# Nanobody substitutions against a SnoaL-like protein

The target is a SnoaL-like domain-containing protein from Massilia.

Target sequence: MVYTHCLIDNKIRRTRIVVTTSTASKQIEVEVLDAFEALVEASKALDADRYFAYFDKEKFTGLSADGKAWQSIKNLEDVIGPGFAAVDKIVSLEFYNVKVTVINQATAILVNEFKQTILLKDKSLVKQAGGGTQVWSRCEDAWKLVSISASDASERGDVVF

Starting nanobody, numbered sequentially along the chain: QVQLVESGGGLVQAGGSLRLSCAASGFTFIIIMMHWYRQAPGKEREWVAAIEPVGGGTHYADSVKGRFTISRDNAKNTVYLQMNSLKPEDTAVYYCNVDAFFLLISGADYWGQGTQVTVSA

All structures and changes in binding described here come from computation, not experiment.

## CDR3 and CDR1

The starting nanobody has no reliable pose, so its contacts are unknown. What follows from changing its CDR3 phenylalanine 102 to asparagine and serine 106 to glycine?

Prediction: The mutant underperforms in silico. It also lacks a dependable pose, so contacts cannot explain why.

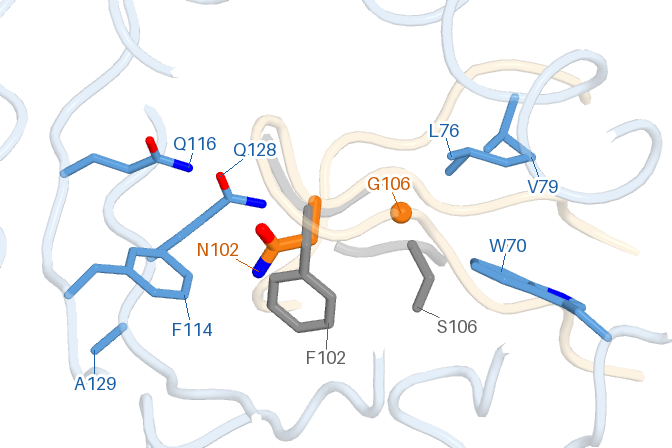
Phenylalanine 102 to asparagine and serine 106 to glycine near target Trp70 and Gln116, with old side chains gray, new ones orange and target residues blue. Each close-up shows one of several predicted models, with close polar atoms joined by dashes; some don't hold up in repeat predictions, and the text doesn't count them.

Still without known contacts, what about binder isoleucine 32 to valine in CDR1 and leucine 104 to glycine in CDR3?

Prediction: Binding is less likely, by the model, and the pose stays uncertain. Both substitutions remove nonpolar surface, which may be the cost.

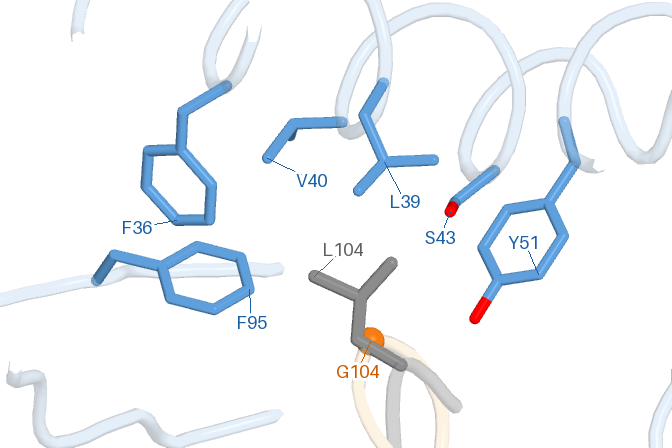
Leucine 104 to glycine, with target Leu39, Val40 and Phe95.

How does the same starting design respond to serine 106 to asparagine and aspartate 109 to proline?

Prediction: The modelled interaction gets weaker, with no trustworthy pose to suggest a cause.

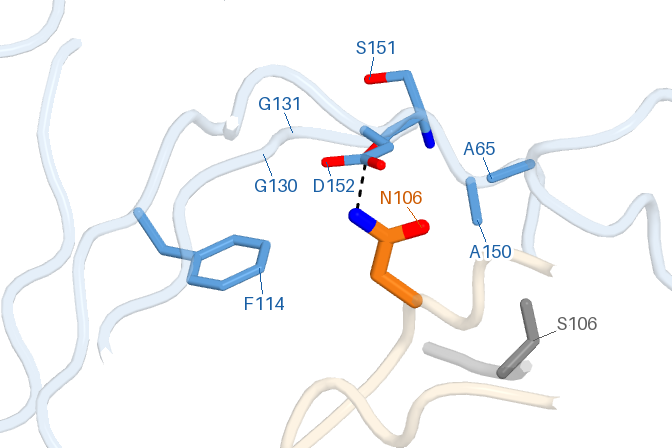
Serine 106 to asparagine, with target Ala65, Phe114 and Asp152.

What if its leucine 104 goes to methionine and isoleucine 105 to leucine, both also without assigned contacts?

Prediction: Predicted affinity increases, and this mutant becomes the incumbent, the best design so far. A defined pose appears. Met104 rests against target Leu39, Val40, Ser43 and Phe95, and its backbone hydrogen-bonds to target Tyr51. Leu105 meets target Phe114, Gly131 and Ala150. The reshaped side chains may fit this largely nonpolar surface better, though neither can be credited alone.

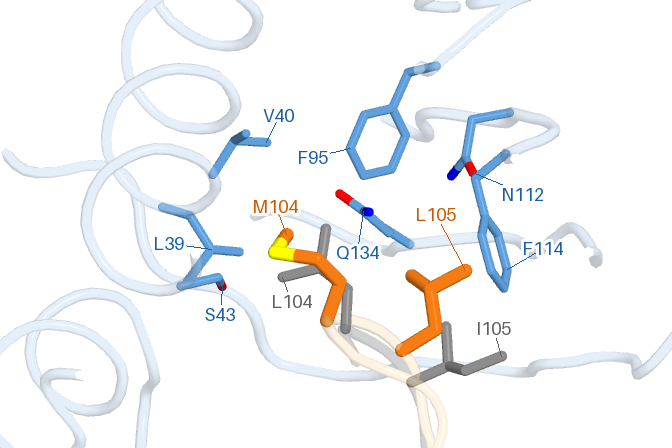
Leucine 104 to methionine and isoleucine 105 to leucine, with target Val40, Phe95 and Phe114.

## Around target Ala65, Val79 and Phe84

Binder Leu103 lies against target Phe84, Ile90, Gln116 and Ile118. Binder Ser106 touches target Trp70 and hydrogen-bonds to the Ala65 backbone. Binder Asp109 forms a salt bridge with target Lys68 and a backbone hydrogen bond to the like-charged Asp66. What comes of leucine 103 to asparagine, serine 106 to isoleucine and aspartate 109 to threonine?

Prediction: The trio is predicted to diminish binding, and the pose becomes unreliable. A polar amide among oily residues could be responsible, as could the loss of the serine hydroxyl or the salt bridge.

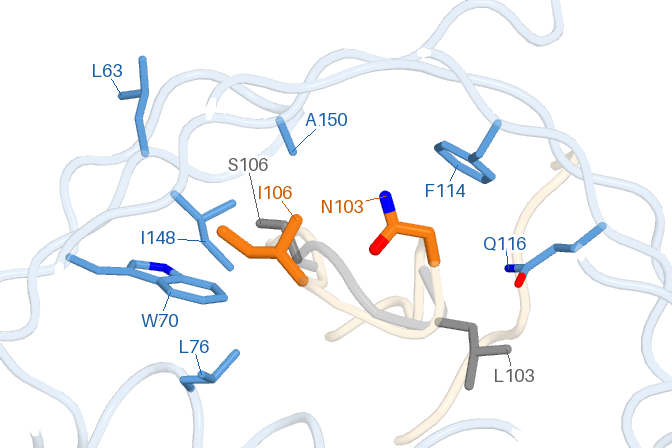
Serine 106 to isoleucine and leucine 103 to asparagine, with target Trp70, Phe114 and Gln116.

Binder Ile32 touches target Val79 and Pro82, binder Phe102 touches target Ala65, Gln128 and Asp152, and binder Asp109 pairs with target Lys68. How do isoleucine 32 to phenylalanine, phenylalanine 102 to leucine and aspartate 109 to asparagine fare?

Prediction: The modelled interaction gets much weaker, and no clear pose remains. Crowding at position 32 or the missing charge at 109 may contribute.

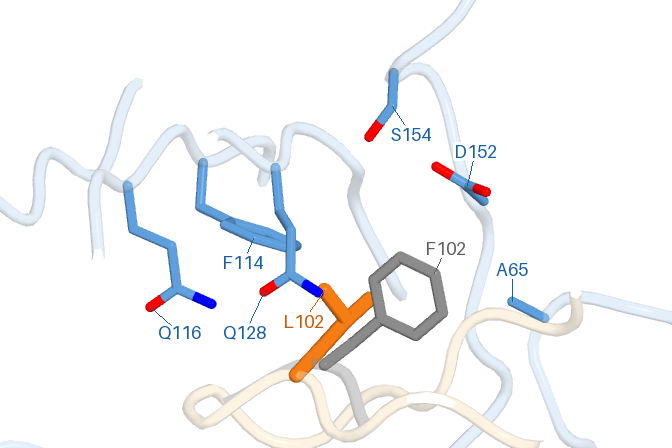
Phenylalanine 102 to leucine, with target Ala65, Gln128 and Asp152.

With binder Phe102 beside target Asp152 and binder Met104 against target Val40 and Phe95, what do phenylalanine 102 to arginine and methionine 104 to glycine do?

Prediction: Predicted affinity decreases sharply, and the model cannot place the nanobody reliably. Glycine leaves no side chain to fill methionine's space, a plausible cost, although arginine may share the blame.

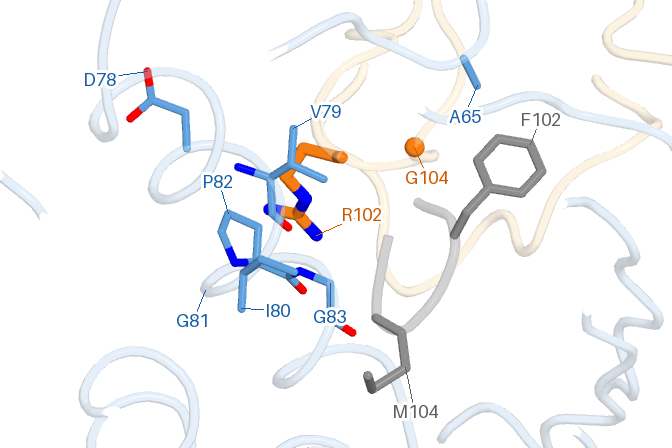
Methionine 104 to glycine and phenylalanine 102 to arginine, laid onto the earlier design's pose, with target Ala65, Val79 and Pro82.

Binder Phe101 covers target Val79, Ile80, Gly83 and Phe84, and its backbone bonds to target Gln128. Binder Gly107 shares a backbone hydrogen bond with target Ala65. What is the effect of phenylalanine 101 to glutamate and glycine 107 to glutamine?

Prediction: The mutant is far less likely to bind, by the model, and its pose is uncertain. Burying a charge against a nonpolar helix is probably costly, and glutamine may also strain the loop.

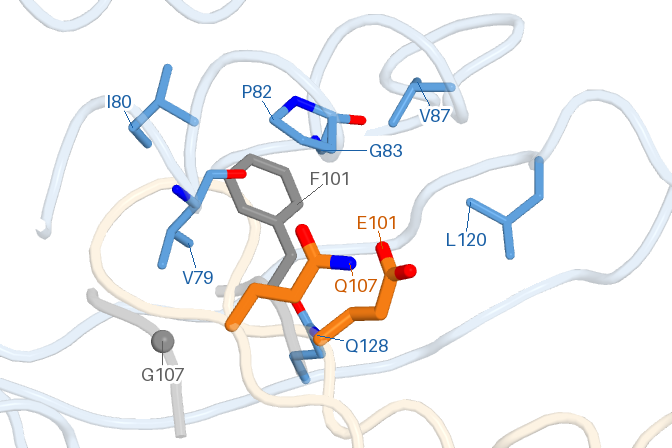
Phenylalanine 101 to glutamate and glycine 107 to glutamine, with target Val79, Ile80 and Gly83.

Binder Phe29 only grazes target Val126 and Gln128, while Pro53 in CDR2 and Asp99 in CDR3 make no lasting contact. What about phenylalanine 29 to valine, proline 53 to serine and aspartate 99 to leucine?

Prediction: This mutant outperforms in silico and takes over as incumbent. Leu99 reaches target Val79, and binder Val54 gains contact with target Ala86. Val29 still only brushes the surface, and Ser53 stays clear. Trading a charge for a nonpolar contact at 99 is a plausible but unisolated explanation.

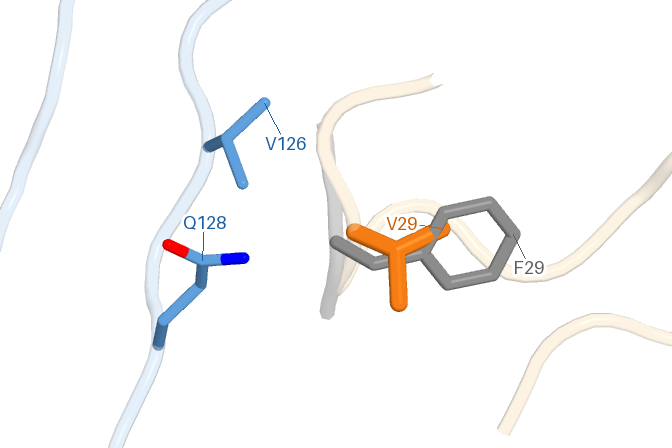
Phenylalanine 29 to valine, with target Val126 and Gln128.

Binder Ile32 sits against target Val79 and Pro82. What does isoleucine 32 to glutamate do by itself?

Prediction: It is predicted to diminish binding greatly, and the pose loses definition. These nonpolar neighbours offer a carboxylate no partner, and nearby target Asp78 may repel it.

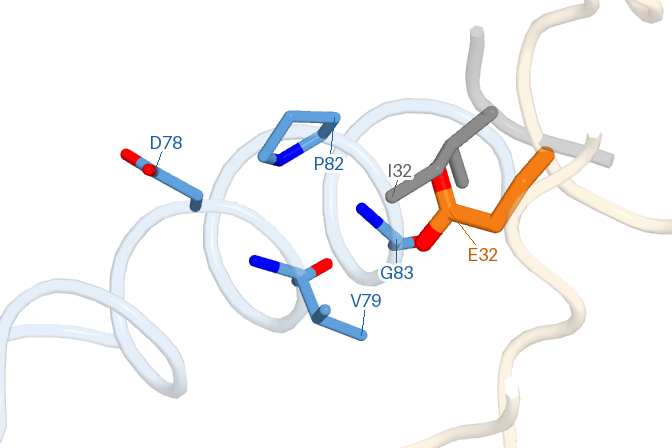
Isoleucine 32 to glutamate, with target Asp78, Val79 and Pro82.

## Around target Gln128 and Asp152

Binder Phe101 lies along the target's Val79 to Phe84 stretch, and binder Phe102 meets target Ala65, Gln128 and Asp152. How do phenylalanine 101 to tryptophan and phenylalanine 102 to tyrosine compare?

Prediction: The mutant underperforms in silico. Tyr102 hydrogen-bonds to target Asp152, and Trp101 reaches target Val87 and Ile118 but leaves Ile80. Binder Leu103 loses target Ile90 and Ile118, and binder Gln1 loses its backbone bond to target Glu155. The larger ring may displace Leu103, outweighing the new contacts.

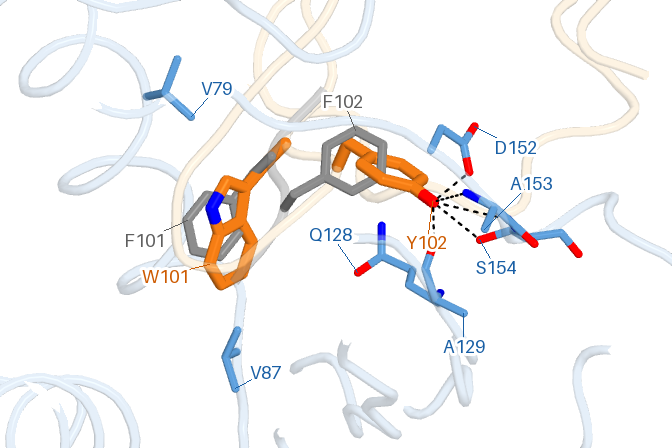
Phenylalanine 101 to tryptophan and phenylalanine 102 to tyrosine, with target Val79, Val87 and Asp152.

Binder Ile32 touches target Val79 and Pro82, Phe102 keeps the contacts just described, and Ser106 touches target Trp70. What results from isoleucine 32 to valine, phenylalanine 102 to asparagine and serine 106 to glycine?

Prediction: Predicted affinity decreases. Asn102 hydrogen-bonds to target Gln116, but Val32 keeps only Pro82 and Gly106 merely skims the surface. Binder Ile30 and Phe101 lose their contacts with target Gln128, and binder Met104 leaves target Leu39. Gains elsewhere, including binder Thr28 against target Glu155, apparently fail to compensate.

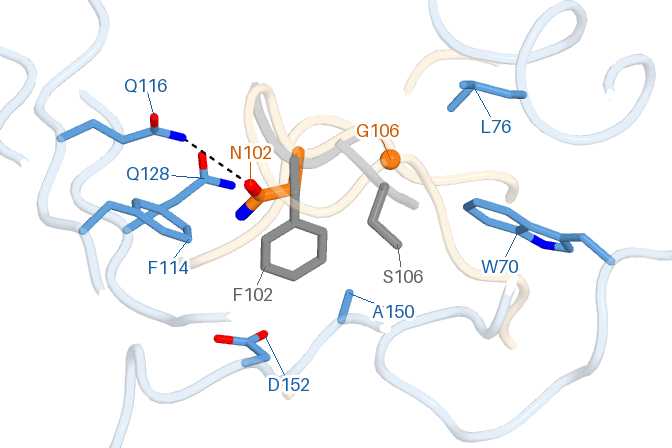
Phenylalanine 102 to asparagine and serine 106 to glycine, with target Trp70, Gln116 and Gln128.

Binder Gly55 in CDR2 has no stable contact, while Phe102 and Ser106 sit as before. What happens with glycine 55 to isoleucine, phenylalanine 102 to asparagine and serine 106 to glycine?

Prediction: The modelled interaction gets stronger, making this the incumbent. Asn102 again bonds to target Gln116, Ile55 lightly meets target Ala85, and Gly106 skims target Leu76, Val79 and Ile80. The pose shifts: binder Thr28 engages target Asp152 and Glu155, and binder Ile32 adds target Gly83, while binder Ile30 leaves target Ile118. The difference from the previous mutant lies in keeping Ile32, adding Ile55, or both.

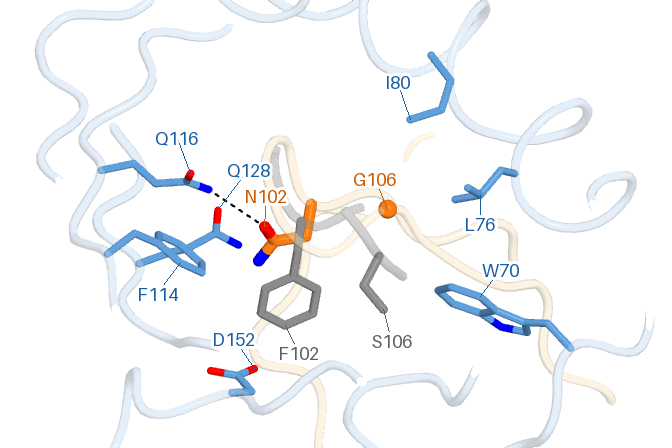
Serine 106 to glycine and phenylalanine 102 to asparagine, with target Leu76, Ile80 and Gln116.

Binder Val29 now makes only glancing contact with target Gln128. What does valine 29 to phenylalanine do?

Prediction: The substitution is predicted to boost binding and is kept. Phe29 settles against target Ala65 and Asp152, which binder Phe102 used to touch. The ring probably fills space vacated at 102, which would explain why it had little to do earlier.

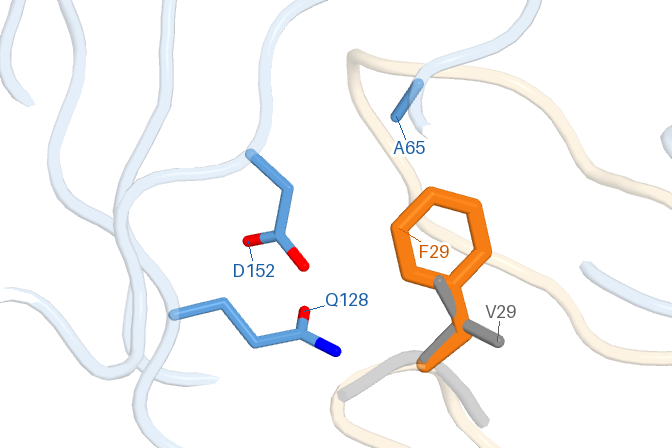
Valine 29 to phenylalanine, with target Ala65, Gln128 and Asp152.

## The rim and the nonpolar centre

Binder Thr28 hydrogen-bonds to target Gln128 and Asp152 and touches Ser154 and Glu155. Binder Phe29 meets target Ala65 and Asp152, and binder Val54 meets target Ala86, Leu120, Lys121 and Asp122. What about threonine 28 to asparagine, phenylalanine 29 to leucine and valine 54 to isoleucine?

Prediction: By the model, this mutant is less likely to bind. Ile54 keeps the same partners, and Asn28 retains the bond to Asp152 but loses the backbone bond to Gln128. Leu29 only brushes Gln128, as valine did, suggesting that this spot favors the ring.

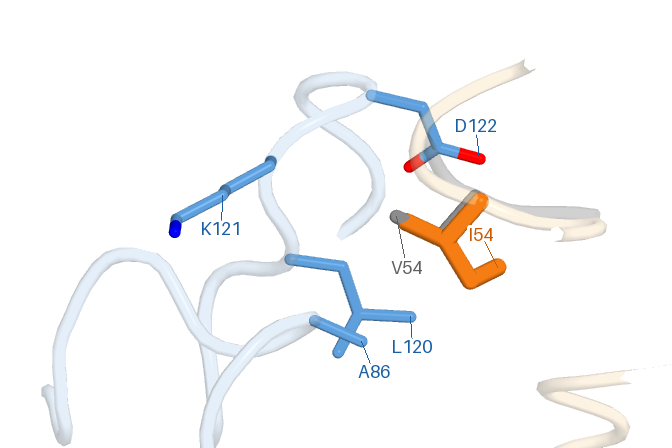
Valine 54 to isoleucine, with target Ala86, Leu120, Lys121 and Asp122.

In the incumbent, Ile55 rests on target Ala85 and Ala86, Asn102 bonds to target Gln116, and Leu103 contacts target Phe84, Ile90 and Ile118. How do isoleucine 55 to phenylalanine, asparagine 102 to histidine and leucine 103 to asparagine fare?

Prediction: The mutant underperforms badly in silico. Phe55 moves to target Lys121, and binder Val54 loses target Leu120 and Asp122. His102 touches target Phe114, while Asn103 takes over the bond to Gln116 and abandons leucine's nonpolar partners. That lost packing is a likely contributor.

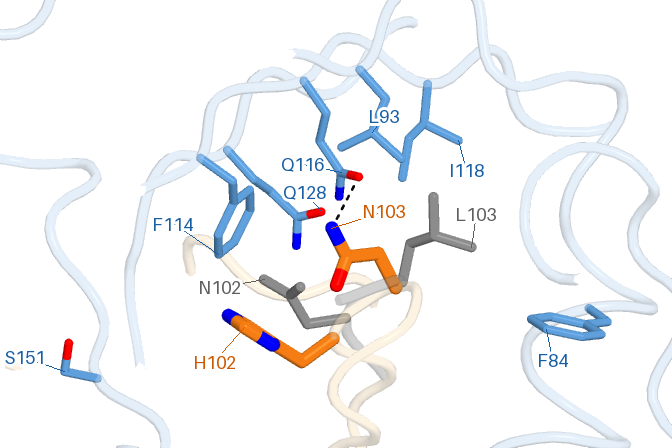
Leucine 103 to asparagine and asparagine 102 to histidine, with target Phe84, Phe114 and Gln116.

Binder Leu99 touches target Val79, binder Asn102 bonds to target Gln116, and binder Met104 now lies against target Leu93, Phe95 and Phe114. What follows from leucine 99 to isoleucine, asparagine 102 to phenylalanine and methionine 104 to leucine?

Prediction: Predicted affinity decreases steeply. Ile99 keeps Val79, and Leu104 occupies methionine's earlier site by target Leu39 and Val40. Phe102 returns to target Ala65, Gln128 and Asp152, giving up the bond to Gln116. Binder Phe29 loses Ala65 and binder Thr28 its backbone bond to Gln128, so the two rings may be competing for one site.

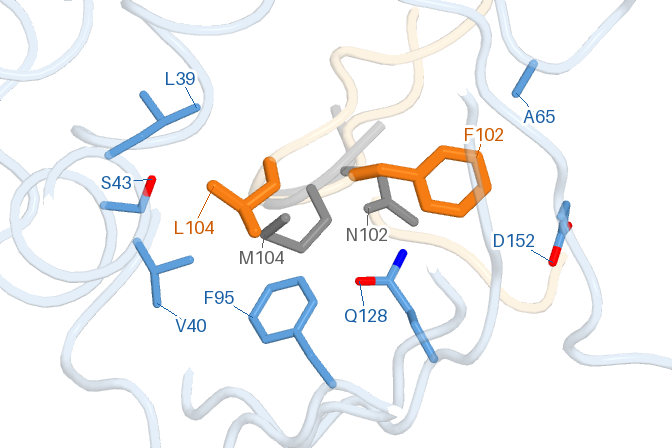
Methionine 104 to leucine and asparagine 102 to phenylalanine, with target Val40, Ala65 and Phe95.

## What the predictions favor

The best design overall is the incumbent formed by valine 29 to phenylalanine. It far outperforms the start in silico, has a confidently modelled interface, and carries the new residues Ser53, Ile55, Leu99, Asn102, Met104, Leu105 and Gly106.

Final nanobody: QVQLVESGGGLVQAGGSLRLSCAASGFTFIIIMMHWYRQAPGKEREWVAAIESVIGGTHYADSVKGRFTISRDNAKNTVYLQMNSLKPEDTAVYYCNVLAFNLMLGGADYWGQGTQVTVSA

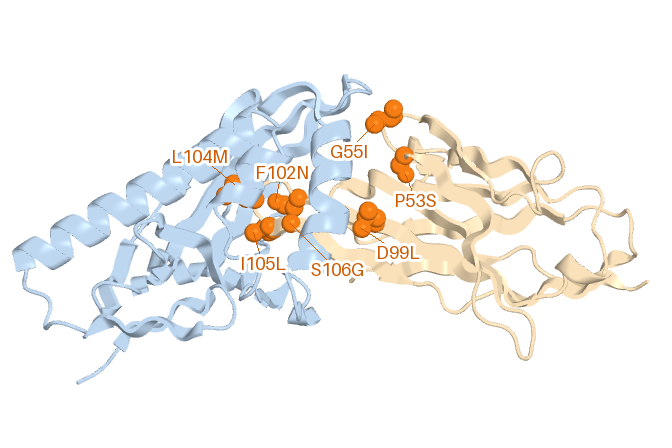
The whole final complex, with the target pale blue, the binder pale orange and side chains that differ from the start as orange spheres.

The predictions favor a largely nonpolar CDR3. Binder Leu99 and Phe101, joined by Ile32 from CDR1, cover the target's helical surface from Val79 to Phe84. Binder Leu103, Met104 and Leu105 reach strand residues including target Ile90, Phe95, Phe114 and Ile118. At the rim, binder Ile30, Val54 and Ile55 supply aliphatic contacts around target Ala86 and Leu120.

Polar side chains fit where they have partners: binder Thr28 with target Asp152, Asn102 with target Gln116, and Tyr110 with target Asp66. Asn102 succeeds only in combination, and once it is present the model prefers phenylalanine at binder position 29.

The clearest thing to avoid is a negative charge at binder position 32. Evidence from combined substitutions also argues against glutamate or tryptophan at 101, asparagine at 103, glycine at 104, and phenylalanine at 102 once Phe29 occupies the site by target Ala65.